The HEPN domain-containing protein from Paraburkholderia asks a binder to solve two chemical problems at once: to satisfy the backbone hydrogen bonds of an exposed strand, and to cover an adjoining helical surface where small and aliphatic side chains lie among charged ones. Nothing here was measured; the structures and their effects on binding are all computed predictions.

The target sequence is MSKSQWTYEEVTGAVEDEIRLQLRKADSALSEASRSTYRDYAFGAYLASEAITRTCLSEHRFADARRFGNMVEFPGSDRP

The starting minibinder, 65 residues long, is MTEIRFQKVDEGLITEVVITAPDDDPFFTFETRTINDPEPPSSVQRLRKAAAGPLVDRLDRLVRQ

Predicted starting complex, target first:
Amino acid sequence: MSKSQWTYEEVTGAVEDEIRLQLRKADSALSEASRSTYRDYAFGAYLASEAITRTCLSEHRFADARRFGNMVEFPGSDRP
Amino acid sequence: MTEIRFQKVDEGLITEVVITAPDDDPFFTFETRTINDPEPPSSVQRLRKAAAGPLVDRLDRLVRQ
């Protein structure tokens, strides 16, 4: 019998891990096309988290949405 | 055919999440339903595989553990 239920934190933790992975790939990208693709993946993960948590009543939802949105909006564009 | 199904628990609220995508559909369909509320809230969202694919793959791995 494996686990049948996941906590809000476990689900949003997986989302955060994916966003961070894709942003690291974007930072390492050698072309603008690749960087754009990885940034799209990070944004897609953010949108998927909204789809998954849309019916959630947790007070953390708004804070997490803001945090994830900031992560995908600000991917280190001030570097060279 | 992609199908991922799991339950999310949040402060006593249980929500079933089902993510589906037929092979020839460029979108994932995300369905959420609160199990202990017979009508609302529920949600249906569609996201492009080209953007949400990597996240969905990660969720698939999480669920299969």

The binder pairs its first strand with target W6 and Y8, and lays its sheet and helix against the target's helices. Each variant is made from, and compared with, the best design so far, which I call the parent sequence.

The first variant is D10P/L59K. Binder D10, in the first strand, rests on target Y8 and C56 and hydrogen bonds to the S58 backbone, while L59, in the binder helix, grazes target A14 and I52. Predicted binding is far weaker, and the parent stays. No reliable pose emerges, but proline could distort the paired strand, and lysine would bring charge toward a nonpolar surface.

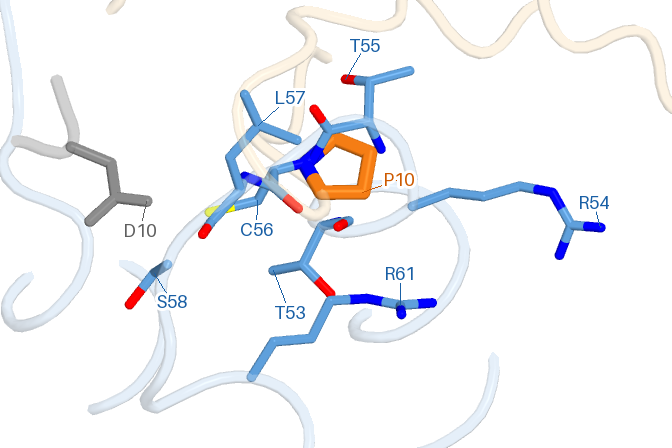
D10P overlaid on the parent's pose, with the old side chain gray, the new one orange, and target residues including C56, L57 and S58 blue. In every panel, a dashed line is a polar contact in that particular model; the description keeps to bonds found in a majority of the models.

In K8L/Q45K/R48P, first-strand K8 starts against target I52; in the fourth strand, Q45 touches target A51 and R54, and R48 has no lasting contact. According to the model, these substitutions increase binding, and the variant becomes the parent sequence. Binder L8 now nestles among target Y8, V11, I52, T53 and C56, while K45 keeps only target A51 and P48 remains uninvolved. Filling that largely hydrophobic pocket is the likeliest explanation, though the three changes are not separated.

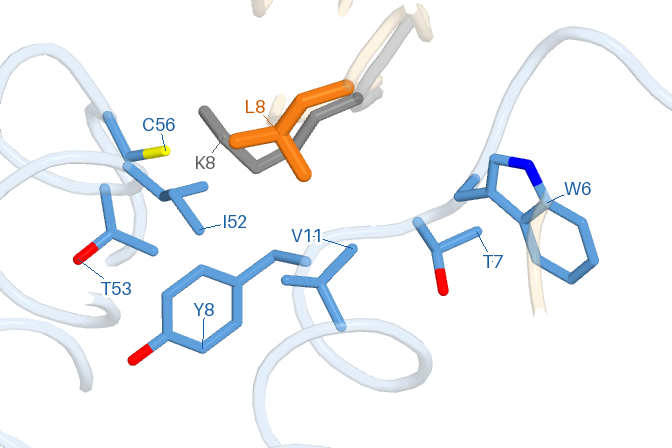
K8L among target Y8, V11, I52, T53 and C56.

L8D/T34Y/L59M changes that leucine and two peripheral residues, third-strand T34 near target T55 and helical L59 near target I52. The predicted direction is steeply downward, so the parent is kept. The complex cannot be placed with confidence; I suspect the cost of burying a carboxylate in the pocket.

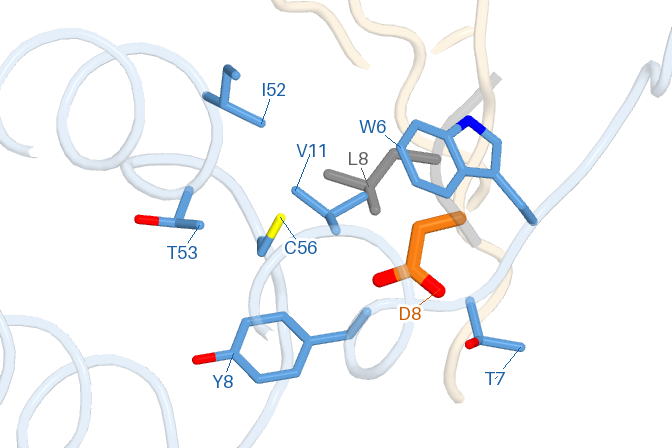
L8D with target Y8, V11, I52 and C56.

P22E/T34V pairs a loop proline that has no regular partner with the threonine that skims target T55. Binding is predicted to be stronger, and both substitutions pass into the parent sequence. Binder V34 now sits against target T55, as does binder T15, while E22 makes no persistent contact. Replacing a hydroxyl with a methyl probably improves packing here, although an indirect contribution from the loop remains possible.

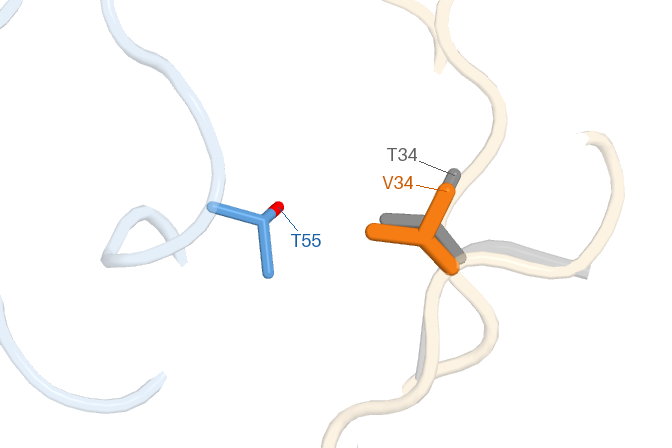
T34V beside target T55.

L8S/A50G alters the pocket leucine and a helical alanine that brushes target Y41. In the model this greatly decreases binding, and neither change is kept. Binder S8 makes only glancing contact with target W6, V11 and C56, and G50 stays marginal. Serine seems too small and polar for the pocket, and glycine may also loosen the helix.

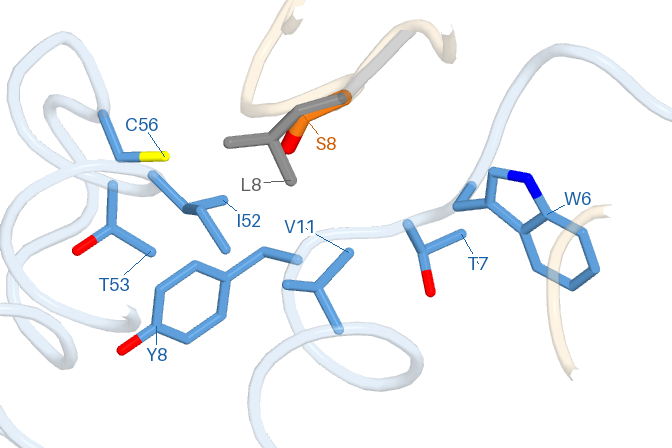
L8S with target W6, V11, I52 and C56.

Next is Q7F/T32V/L55F. Binder Q7 pairs through its backbone with target S4 and W6 and hydrogen bonds to target Q5; third-strand T32 touches target I52; and helical L55 lies across target V15, E18, A45 and A48. Predicted binding hardly moves, so the parent stands. F7 retains the backbone pairing, V32 keeps its partner, and F55 adds target A14, but the Q5 contact and several of binder L8's pocket contacts disappear. Gains and losses may cancel.

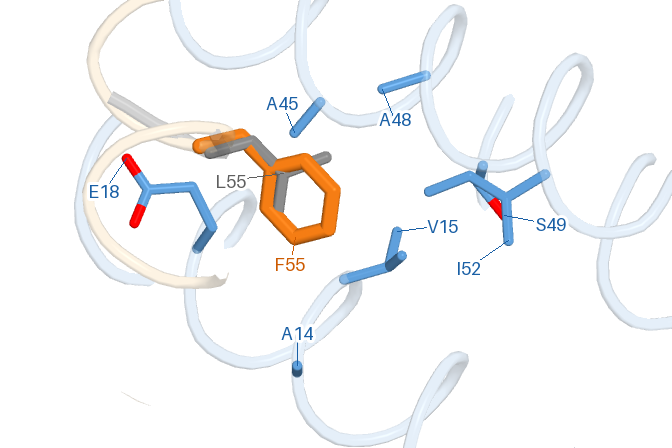
L55F with target A14, V15, E18, A45 and A48.

L8V/D10Y replaces the pocket leucine and the aspartate, which in this parent touches target Y8 and C56 and hydrogen bonds to target H60. Computed binding is weaker, and the variant is dropped. Binder Y10 finds a hydrogen bond to target S58, but V8 reaches only target Y8 and V11. Valine is presumably too short to span the pocket, though the tyrosine could share the blame.

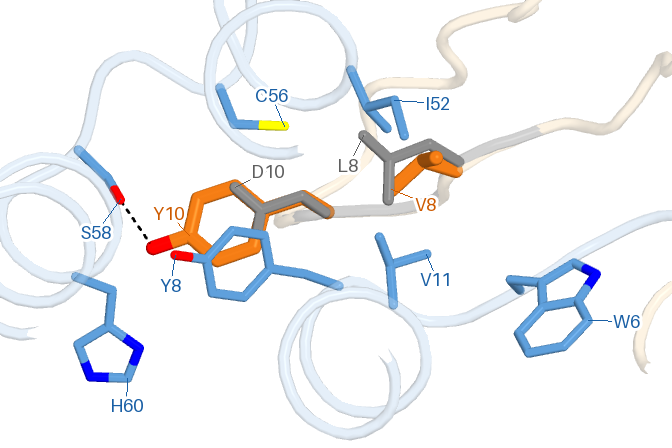
L8V/D10Y with target Y8, V11, C56, S58 and H60.

Q7H/L55K changes the glutamine beside target Q5 and the leucine that covers target V15, A45 and A48. The model has binding fall sharply, leaving the parent in place. H7 preserves the strand pairing; K55 hydrogen bonds to the backbone of target A14 but gives up A48. Since phenylalanine appears tolerable at both positions, I suspect the charge on this mostly nonpolar patch, where it forms no salt bridge even with target E18 alongside.

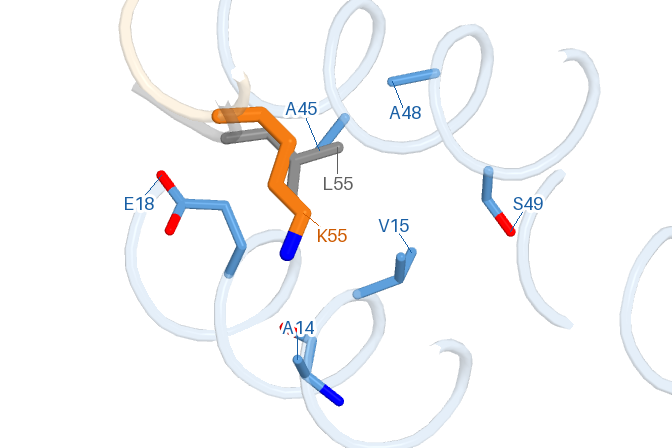
L55K among target A14, V15, E18, A45 and A48.

L8I/A52N swaps the pocket leucine for its isomer and replaces a helical alanine that just reaches target G44. The predicted trend is downward, and the parent remains. Binder I8 keeps most of the pocket but misses target T53, N52 presses on target G44, and binder D10 trades target Y8 and H60 for nearby backbone. Either branching at the beta carbon fits less well, or asparagine crowds the target helix, or both.

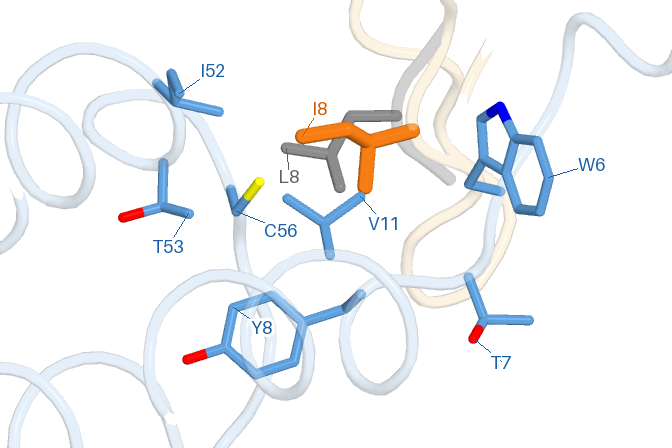
L8I with target Y8, V11, I52, T53 and C56.

A52L/Q65M takes the same alanine, near target G44, and the terminal glutamine, which lightly touches target W6. Modelled binding is weaker, so neither is retained. L52 packs against target G44, and M65 has no stable contact. With a nonpolar replacement faring like the polar one, limited room at binder position 52 is a plausible reading.

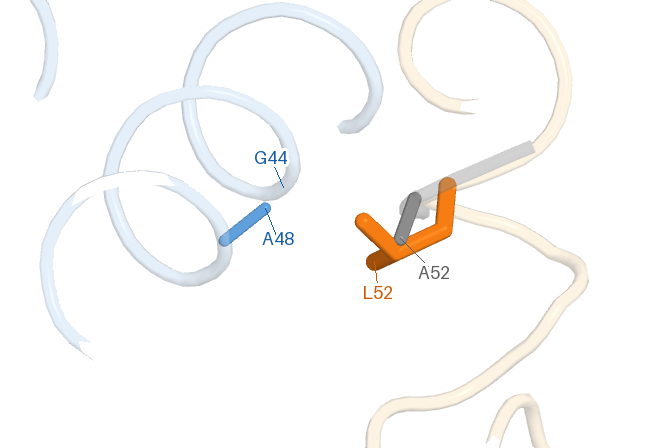
A52L beside target G44 and A48.

Q7E/K45R exchanges the glutamine bonded to target Q5 and the lysine resting on target A51. According to the model, binding is essentially unaffected, and the parent carries on. E7 reproduces the glutamine's contacts, and R45 still touches target A51, although its charge approaches target R54. Both replacements apparently do the same job as before.

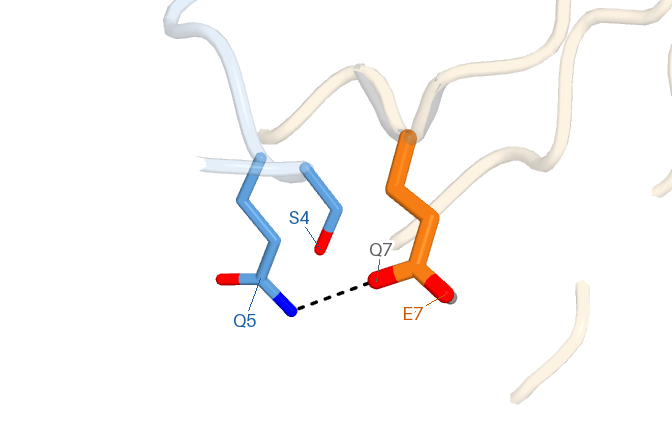
Q7E next to target S4 and Q5.

A52Q/P54S/R58N lies wholly in the binder helix. A52 is near target G44, P54 sits on target Y41, and R58 runs along target A14, D17 and E18, forming a salt bridge with E18. Predicted binding goes down, and the variant is set aside. Q52 and the S54 backbone gain hydrogen bonds to target G44 and E18 respectively, but N58 scarcely reaches the glutamate. The new bonds probably cannot repay the lost salt bridge and packing, and position 52 is again enlarged.

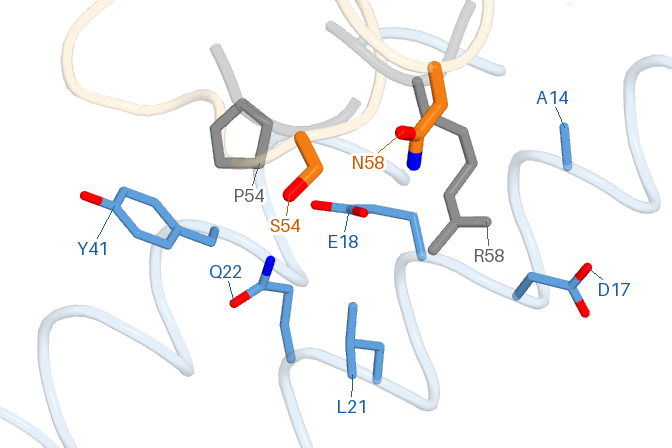
R58N and P54S with target A14, D17, E18 and Y41.

V17Y/R58K changes a second-strand valine on target I52 and the arginine paired with target E18. Binding is predicted to be much weaker, and the parent holds. K58 keeps the salt bridge but loses target A14 and D17. Y17 hydrogen bonds to the target I52 backbone, while binder L8 loses target I52 and T53, and binder V9 its backbone bond to target Y8. The bulky tyrosine may wedge the sheet away, compounding the loss of arginine's packing.

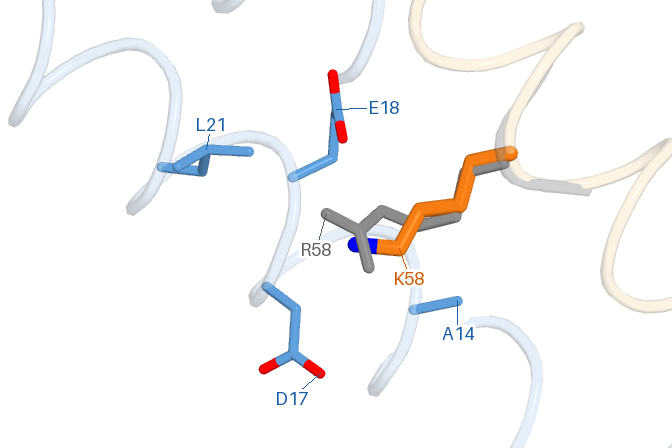
R58K with target A14, D17, E18 and L21.

In K45S/A51D, the lysine starts on target A51, and the binder's own A51, in its helix, skirts target D40, Y41, G44 and A45. The model leaves binding about where it was, so the parent is unchanged. S45 makes only faint contact, and D51 comes near the like charge of target D40. Both positions are probably exposed enough to absorb the change.

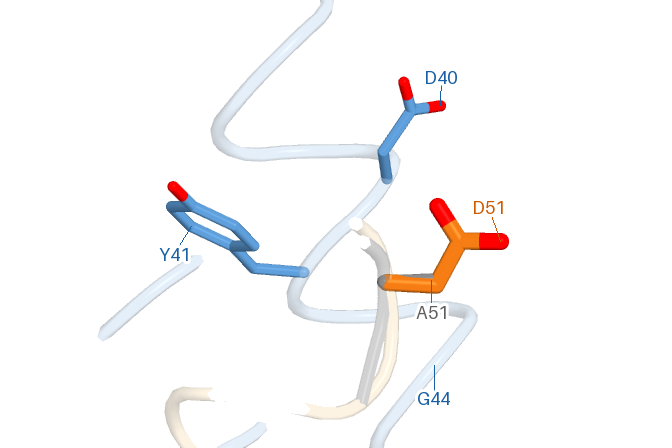
Binder A51D near target D40, Y41 and G44.

L8E/L47F/A51M replaces the pocket leucine, a fourth-strand leucine lying on target L47 and A48, and the alanine near target D40. The prediction points steeply downward, and nothing is carried forward. There is no trustworthy pose to inspect, but the result echoes the aspartate variant and suggests that the pocket rejects an acid.

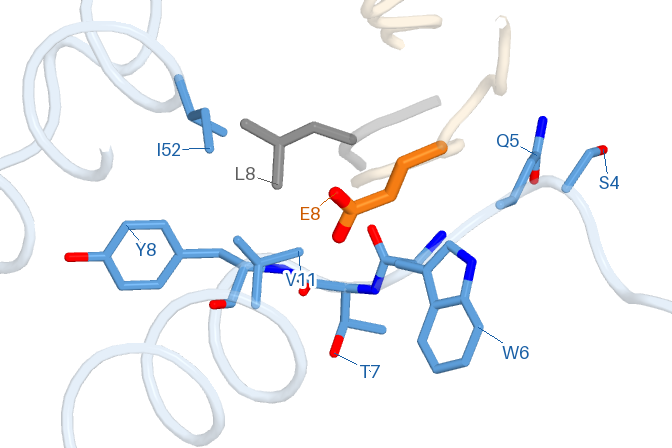
L8E overlaid on the parent's pose, with target W6, Y8, V11 and I52.

F30H/A50M changes a third-strand phenylalanine covering target A48, A51 and I52, and the alanine at the edge of target Y41. Computed binding is far weaker, and the parent is retained. H30 loses target A48, while M50 still only brushes the tyrosine. The smaller, more polar ring is probably a poor cover for this aliphatic surface, although a cost from methionine cannot be excluded.

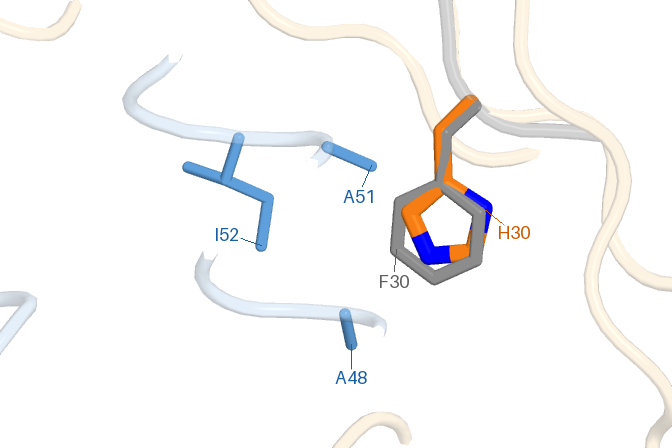
F30H against target A48, A51 and I52.

T15N/L47Y/L55T alters a second-strand threonine that touches and hydrogen bonds to target T55, the leucine on target L47 and A48, and the leucine spanning target V15, E18, A45 and A48. In the model, binding is roughly unaffected, and the parent stays. N15 keeps the hydrogen bond, Y47 lies on target L47 and A51, and the new threonine retains target A45 and A48. An added bond from binder T32 to target T55 may offset the reduced packing.

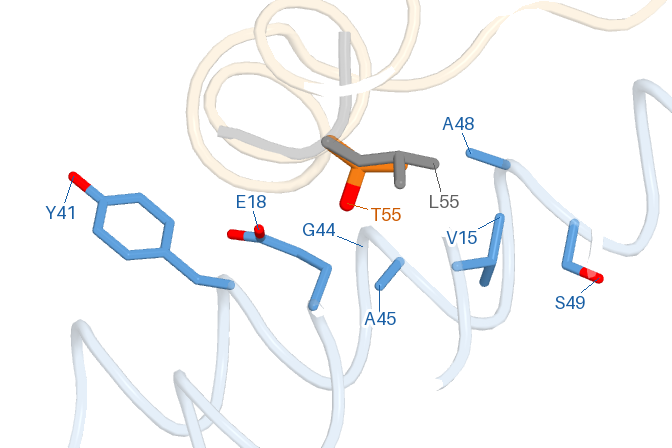
Binder L55T with target V15, E18, A45 and A48.

The best design is therefore K8L/P22E/T34V/Q45K/R48P, which has a confidently modelled interface and is predicted to bind far better than the start. Its sequence is MTEIRFQLVDEGLITEVVITAEDDDPFFTFETRVINDPEPPSSVKRLPKAAAGPLVDRLDRLVRQ

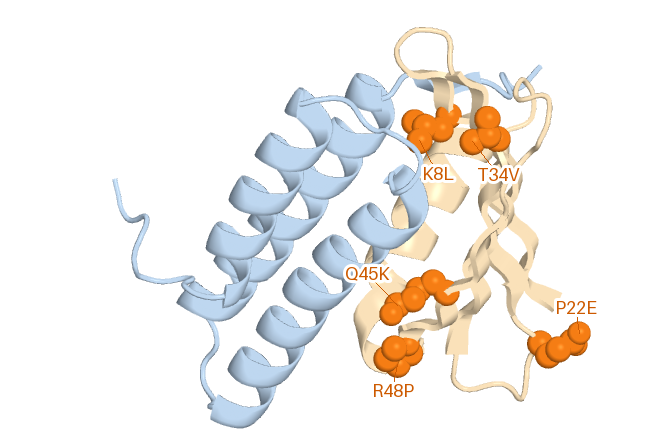
The final complex, with the target pale blue, the binder pale orange, and side chains that differ from the start as orange spheres.

The predictions favor a binder whose positions 7 and 9 pair with the target's strand through the backbone, with leucine at 8 filling the pocket formed by target Y8, V11, I52, T53 and C56. Every variant replacing that leucine, whether with an acid, serine or a beta-branched residue, fares worse. Around it they favor nonpolar cover from the binder sheet: a compact valine at 17 on target I52, phenylalanine at 30 over target A48, A51 and I52, and valine at 34 against target T55.

On the binder helix, they favor a small residue at 52 opposite target G44, an uncharged one at 55, and arginine at 58, which both packs and pairs with target E18. The side chains at binder 7 and 45 look forgiving. The apparent hazards are charge in the nonpolar patches, extra bulk at 17 or 52, and proline in the paired strand. Because substitutions always come in groups, each preference is an inference, best supported at position 8.